# Side-chain swaps in a minibinder for ribonuclease VapC

The target is ribonuclease VapC from Actinomycetes.

Target sequence: MSDEYVVDASAVSAALVRKDAVGVAVGRLLESSVTHAPHLIDAEVGQVLRRHEYQGRIGEEVAAVGLRMMTALVDNRYEHQGWMATEAWKLRRTISFYDALYVALATRLDIPLLTSDEKLGKASGLSCRVELLG

Starting binder sequence: MTIREAYEAFLGELTERIKEMAKNATTAQSKADLKKAIETYELWVELASVLVKYYEADEAKANGISN

Predicted starting complex, target first:
């Protein structure tokens, strides 16, 4: 039985751009798990890869392969209009709306949210479990 | 453990999984699953090769070693 996670852009990006054993461990975890995310994740990861390349933190080859990896790293994608947006809106005073979409999904599916964003790990009032990477 | 060693272990785990899948790939669905697993493995190999190469170049620069 595989573990299931909602994954945000920080978690997926860690597997793609980190240059240490932690990055590899995240990649192993994502590969061995059933992963879920709003469709928004593709745009967010694309933006992370673009920023890292612009800053010289990764090469263009890493960025290009990373973008292609998204089909392998995220197993299930969800439209984020409708119920998800409504639930995320309730959290707008606690966390960003983008982060709230991930929290809403994790709450609905009753599975943890996997993230490397310490702010999410420290946020109070979230109705899903948050597993902090790193 | 170095990043190269970490990736080699991870990639080894993926190849063992693929070998097991290949033994059991008898239906259209299981053959499609196998093909996807091989394609995913190839992407991991590509990512690992460029990340390890990039990291090792950075490390050589930081230590003042250039080859």
């Amino acid at each position: 039985m595989s573990d299931e996670y909602v994954v945000d852009a920080s978690a997926v990006s860690a597997a793609l751009v980190r240059k240490d054993a932690v990055g590899v461990a995240v990649g192993r975890l994502l590969e061995s798990s059933v992963t879920h995310a709003p469709h928004l994740i593709d745009a967010e990861v694309g933006q992370v890869l673009r920023r890292h390349e612009y800053q010289g933190r990764i090469g263009e080859e890493v960025a290009a392969v990373g973008l292609r990896m998204m089909t392998a790293l995220v197993d299930n994608r969800y439209e984020h209009q409708g119920w998800m947006a409504t639930e995320a809106w309730k959290l707008r005073r606690t966390i960003s709306f983008y982060d709230a979409l991930y929290v809403a999904l994790a709450t609905r599916l009753d599975i943890p949210l996997l993230t490397s964003d310490e702010k999410l790990g420290k946020a109070s009032g979230l109705s899903c479990r948050v597993e902090l990477l790193g | 453990m170095t990043i190269r060693e970490a990736y080699e272990a991870f990639l080894g785990e993926l190849t063992e999984r693929i070998k097991e899948m290949a033994k059991n790939a008898t239906t259209a669905q299981s053959k499609a699953d196998l093909k996807k697993a091989i394609e995913t493995y190839e992407l991991w190999v590509e990512l690992a090769s460029v990340l390890v190469k990039y990291y090792e170049a950075d490390e050589a620069k930081a230590n003042g070693i250039s080859n």

Every structure and binding outcome described here comes from computational prediction rather than measurement.

## 1. I3L

Predicted affinity rises with I3L, which becomes the current lead. Leucine, like isoleucine, rests against the target's loop residues Lys19 and Asp20 from the binder's first helix. Its shape may fit better, but the contacts show no obvious gain, and binder Tyr54 even loses touch with target Lys19 and Arg57.

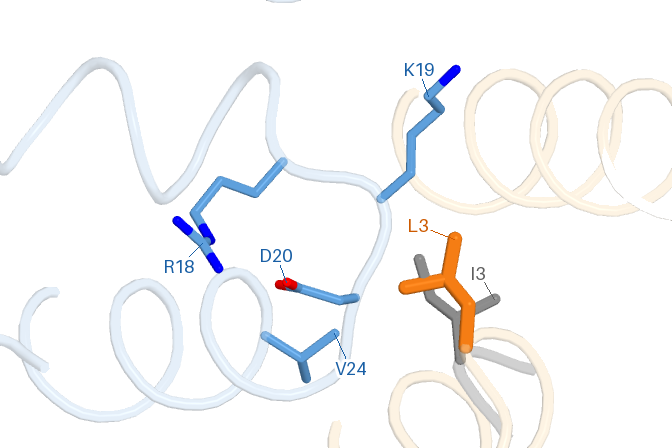
I3L beside target Lys19 and Asp20, with the old side chain gray, the new one orange and target residues blue. Each close-up shows one of several predicted models, with close polar atoms joined by dashes; the text goes by what most predictions agree on, which may be fewer bonds.

## 2. L14E

With L14E, predicted affinity falls, so the swap is dropped. Leu14 in the binder's first helix touches target Glu31. A glutamate here puts two negative charges close together, and repulsion is the likely cost.

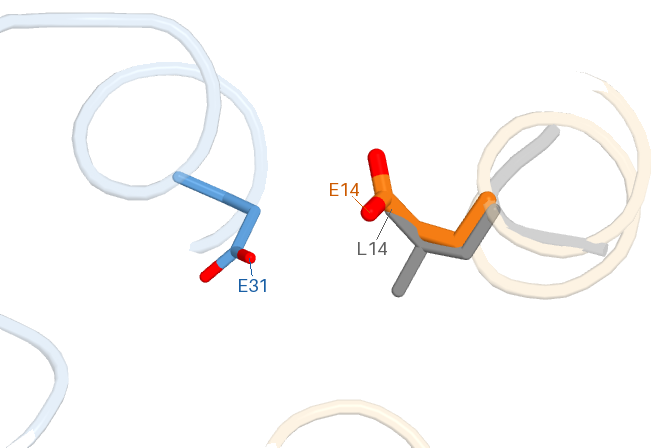
L14E next to target Glu31.

## 3. Y7V

Y7V makes predicted affinity fall sharply. Binder Tyr7 lies against target Val24, and the smaller valine may cover that hydrophobic spot poorly. The variant cannot be placed reliably on the target, so this explanation is tentative. Tyr7 stays.

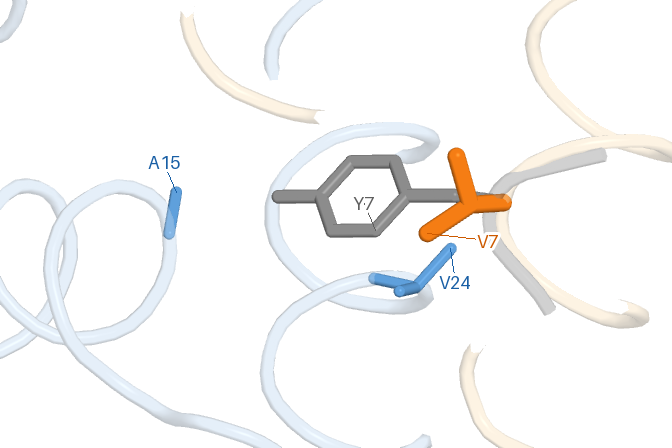
Y7V with target Ala15 and Val24.

## 4. L47F

Predicted affinity rises with L47F, in the binder's second helix, and the swap joins I3L in the current lead. Phenylalanine keeps leucine's contacts with target Leu16 and Val65 and extends to Gly66 and Met69, while binder Val50 also reaches Val65. The ring plausibly fills space left open by the glycine's lack of a side chain.

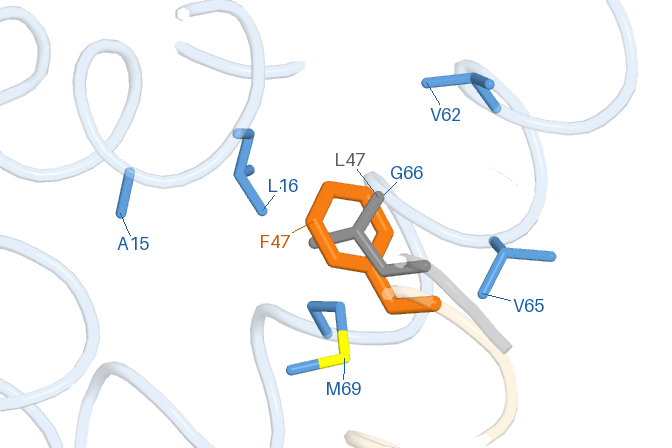
L47F among target Leu16, Val65, Gly66 and Met69.

## 5. F10Y/L51N

The pair F10Y/L51N brings a steep fall in predicted affinity and is discarded. Binder Phe10 spans target Val24, Gly27, Arg28 and Glu31, whereas tyrosine only leans on Arg28 and hydrogen-bonds to Glu31. Binder Asn51 still meets target Val62, but offers it a polar amide. Either swap could weaken hydrophobic packing.

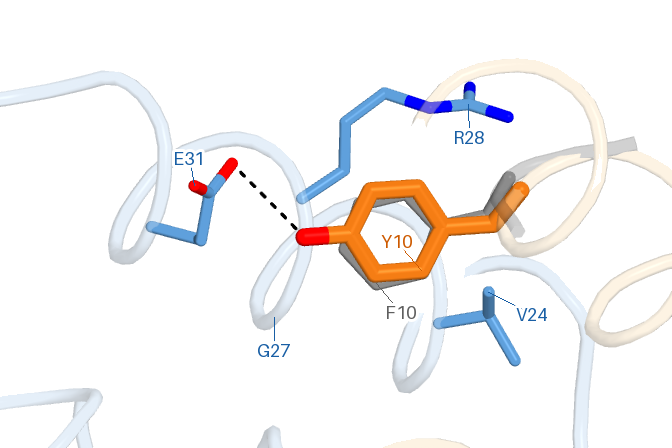
F10Y with target Val24, Gly27, Arg28 and Glu31.

## 6. K35A/V50Y

Predicted affinity holds steady with K35A/V50Y, and neither swap is kept. Binder position 35 has no lasting contact with the target in either form. At position 50, tyrosine meets the same target residues as valine (Glu61, Val62 and Val65), so the extra bulk finds no new partner.

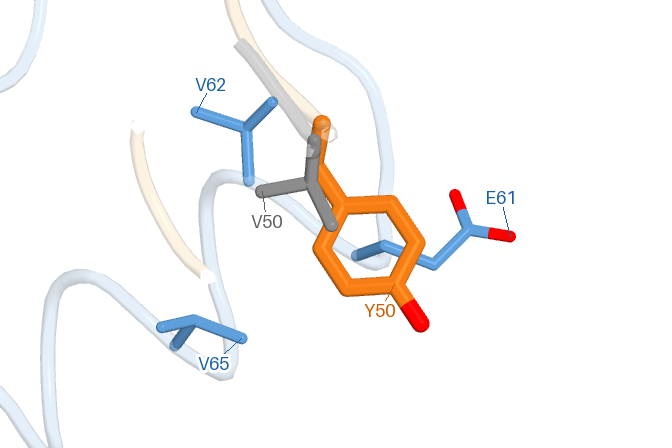
V50Y beside target Glu61, Val62 and Val65.

## 7. F47M

After F47M, predicted affinity falls, and the current lead keeps Phe47. Methionine reaches target Leu16, Val65 and Met69 but misses Gly66, and binder Leu43 parts from target Arg68. The flexible chain may be costlier to hold in place than a ring.

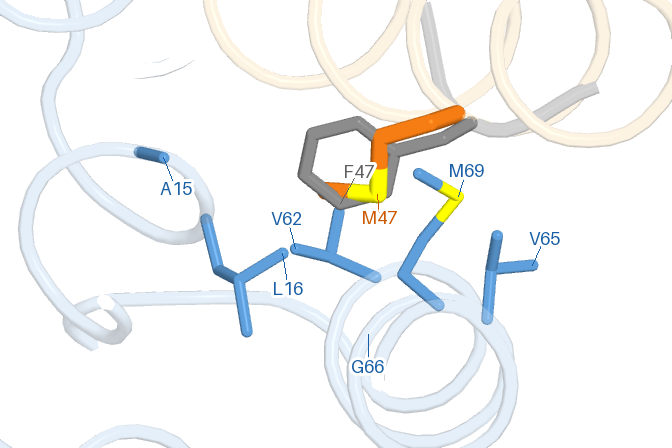
F47M among target Leu16, Val65, Gly66 and Met69.

## 8. L3F

The L3F variant shows a fall in predicted affinity, so Leu3 remains. Phenylalanine retains target Lys19 and Asp20 and adds Val24, so lost contacts do not explain the result. Perhaps the ring fits less comfortably against this loop.

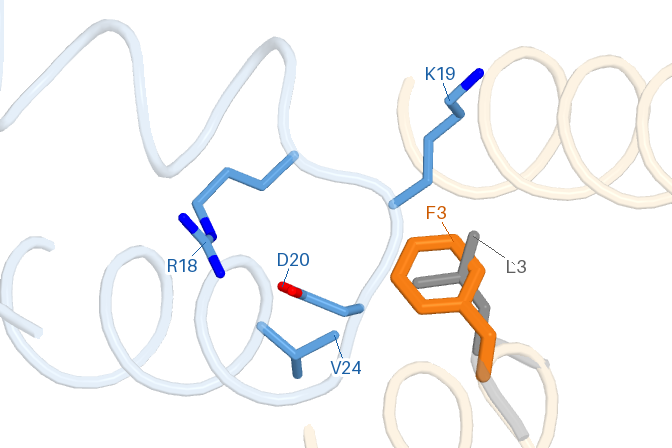
L3F near target Lys19, Asp20 and Val24.

## 9. F47Y

Predicted affinity falls with F47Y, which is set aside. Tyrosine keeps all of phenylalanine's partners, adds target Val62 and hydrogen-bonds to the backbone of target Leu16. That bond may not repay the cost of taking a hydroxyl out of water and into largely hydrophobic surroundings.

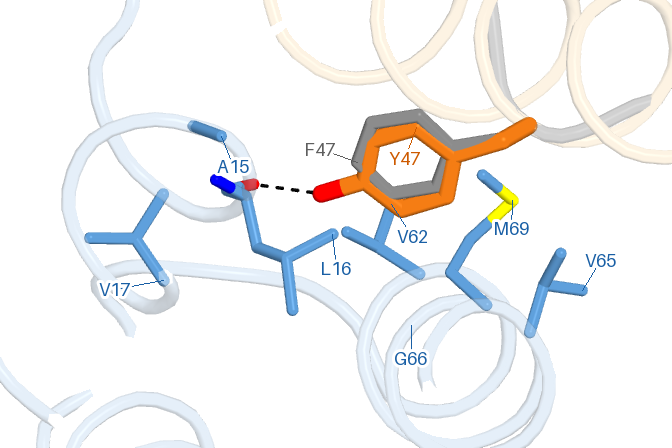
F47Y with target Leu16, Val62, Val65, Gly66 and Met69.

## 10. T40Q

T40Q leaves predicted affinity about where it was and is not adopted. Thr40, in the binder's second helix, only grazes target Glu31 and Ala72. Glutamine settles against Ala72, a small contact that apparently adds little.

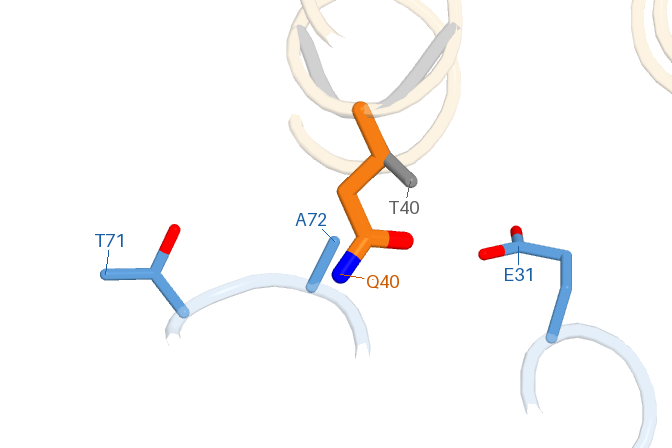
T40Q near target Glu31, Thr71 and Ala72.

## 11. A6E/Y54E

With A6E/Y54E, predicted affinity rises sharply, and both swaps enter the current lead. Binder Glu6 touches target Ala21 and Val24, just as alanine does.

More changes at position 54. Tyrosine lies along target Arg57, Ile58, Gly59 and Val62 and hydrogen-bonds to the Gly56 backbone. Glutamate keeps Ile58 and Val62, bonds to the Gly59 backbone instead, and forms a salt bridge with target Lys19, which binder Leu51 now touches too. The new charge pair is an appealing explanation, but neither swap is tested alone, so the credit cannot be assigned.

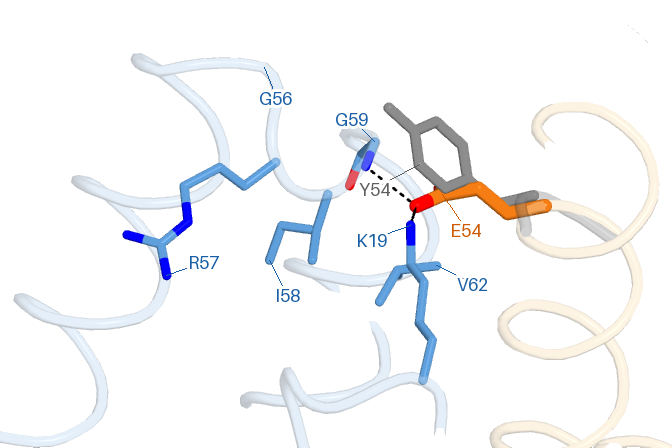
Y54E with target Lys19, Gly56, Arg57, Ile58, Gly59 and Val62.

## 12. L14V

Predicted affinity barely moves with L14V, so Leu14 stays. Valine makes fuller contact with target Glu31, and binder Arg17 gains a salt bridge to it. These gains may be offset as binder Trp44 loses its hydrogen bond to Glu31 and binder Glu6 leaves target Ala21.

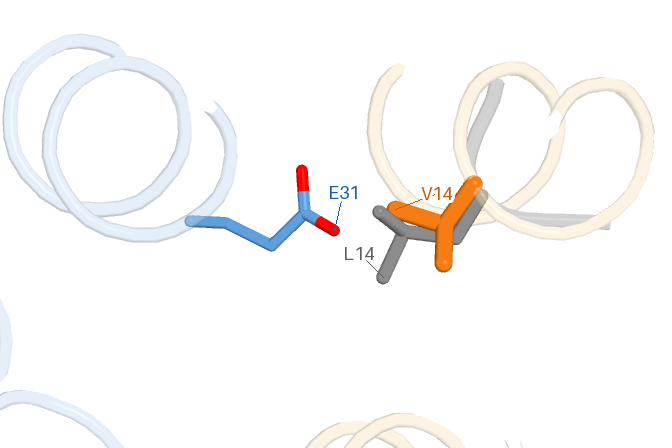
L14V next to target Glu31.

## 13. E46I

E46I makes little difference to predicted affinity and is not carried forward. Isoleucine preserves the contact with target Val65 but gives up the salt bridge to target Arg68. That bridge seems dispensable, as charge pairs exposed to water often are.

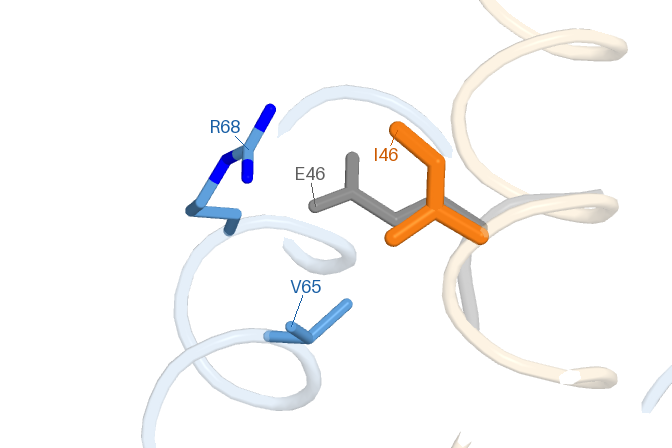
E46I beside target Val65 and Arg68.

## 14. L3K/F47Y

Predicted affinity falls steeply for L3K/F47Y, and both swaps are dropped. Binder Lys3 trades leucine's packing against target Lys19 and Asp20 for a hydrogen bond to the Asp20 backbone. Binder Tyr47 again bonds to the backbone of target Leu16, while binder Phe10 slips off target Val24 and Gly27. F47Y is unfavorable alone in variant 9, and a loosened first helix may add to the damage.

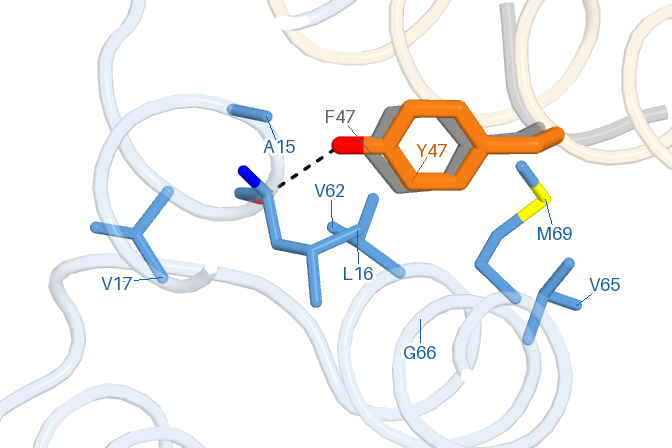
F47Y among target Leu16, Val65, Gly66 and Met69.

## 15. E13W

With E13W, predicted affinity is essentially unchanged, and the current lead keeps Glu13. Tryptophan loses the salt bridge to target Arg28 but spreads across Arg28, Glu31 and Ser32, while binder Arg17 and Trp44 gain contacts with Glu31. The exchange appears roughly even.

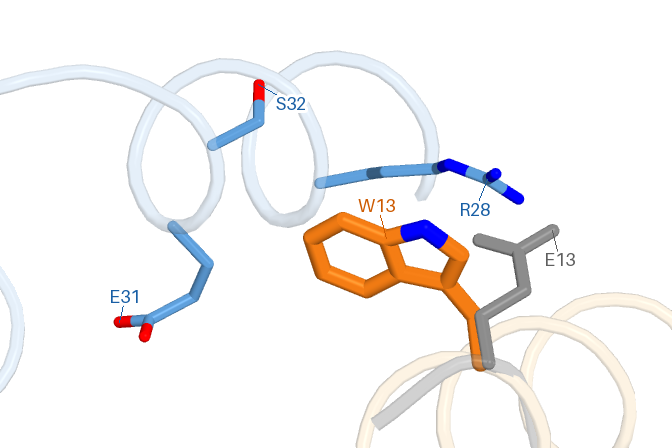
E13W with target Arg28, Glu31 and Ser32.

## 16. V50F

Predicted affinity stays level after V50F, so Val50 is retained. The ring touches target Glu61 and Val65, but both it and binder Glu54 lose target Val62. As in variant 6, an aromatic side chain here offers no evident advantage.

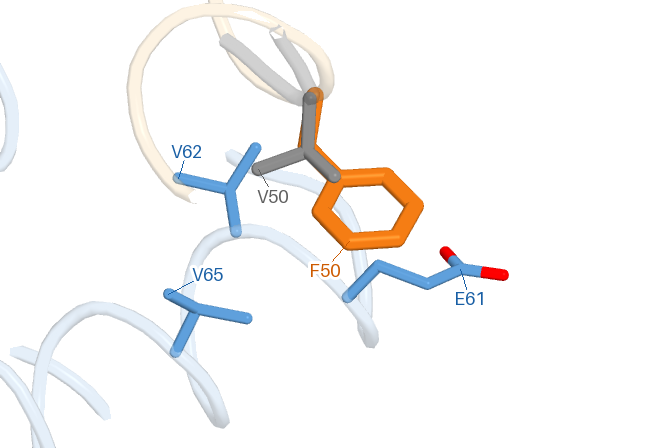
V50F beside target Glu61, Val62 and Val65.

## 17. E6D/Y7G

E6D/Y7G causes predicted affinity to fall and is discarded. The binder's shorter Asp6 keeps target Val24 but loses Ala21, and Gly7 makes no stable contact. Binder Phe10 also leaves Val24. Uncovering that valine could explain the fall, as could glycine's tendency to destabilize helices, though the two swaps cannot be separated.

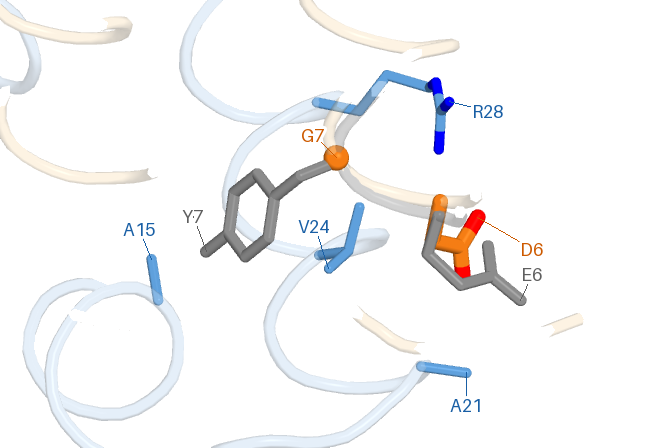
E6D/Y7G with target Ala15, Ala21, Val24 and Arg28.

## 18. F47L

The reversal F47L leaves predicted affinity about the same, and Phe47 stays. Leucine gives up target Gly66 and Met69, but binder Leu51 picks up target Val17 and binder Lys53 forms a salt bridge with target Glu61. These may compensate, suggesting that the ring's advantage in variant 4 depends on the rest of the binder.

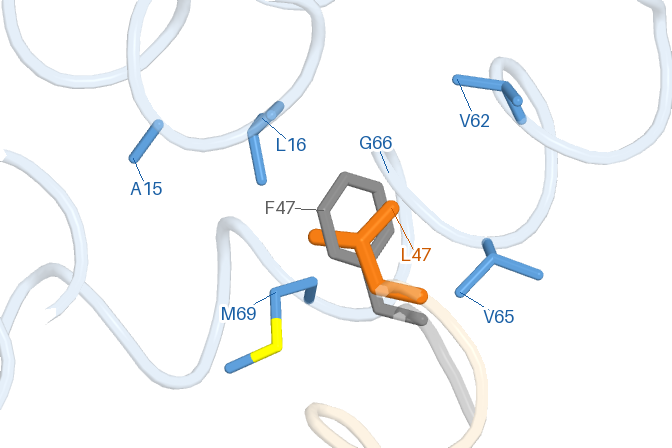
F47L among target Leu16, Val65, Gly66 and Met69.

## 19. F10Y

With F10Y alone, predicted affinity falls, and Phe10 is kept. Tyrosine again hydrogen-bonds to target Glu31 and abandons Val24 and Gly27, while binder Trp44 loses its own bond to Glu31. The hydroxyl seems to draw the ring away from its hydrophobic seat, which probably contributes to the fall in variant 5 too.

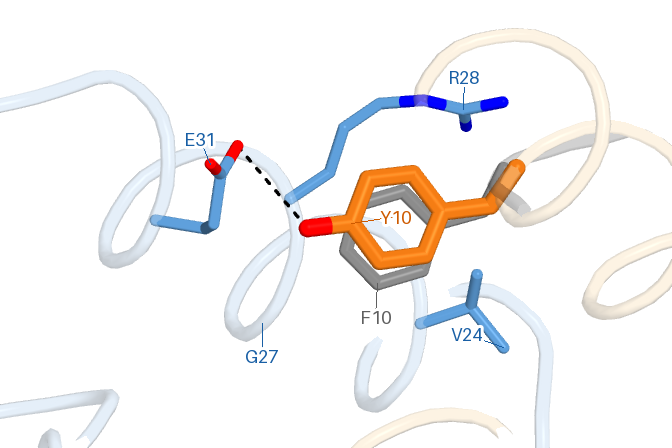
F10Y beside target Val24, Gly27, Arg28 and Glu31.

## The final design

The best design is variant 11, carrying I3L/A6E/L47F/Y54E. Its predicted affinity is far above the starting binder's, and its interface is modelled with confidence.

Final binder sequence: MTLREEYEAFLGELTERIKEMAKNATTAQSKADLKKAIETYELWVEFASVLVKEYEADEAKANGISN

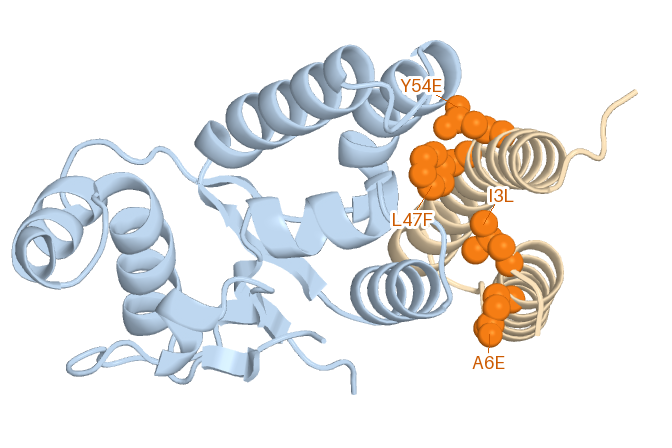
The final complex, with the target pale blue, the binder pale orange and the side chains changed by I3L/A6E/L47F/Y54E as orange spheres.

## What VapC wants from a binder

The predictions favor two helices that lay hydrophobic side chains across the target. On the binder's first helix, they prefer Leu3 against target Lys19 and Asp20, Tyr7 over Val24, and Phe10 across Val24, Gly27, Arg28 and Glu31. On the second, Trp44, never varied here, covers target Gly27, Met69 and Leu73. Position 47 suits phenylalanine against target Leu16, Val65, Gly66 and Met69, although leucine does about as well in the final background.

Glutamates at binder positions 6 and 54 are favored as a pair, with Glu54 joining binder Asp58 in salt bridges to target Lys19. Binder positions 13, 40, 46 and 50 tolerate the swaps tried without benefiting.

The predictions argue against a negative charge at binder position 14 beside target Glu31, a small residue at 7, phenylalanine at 3, and methionine at 47. They also disfavor tyrosine at 10 and 47, where a plain phenyl ring fares better than one with an extra hydrogen bond.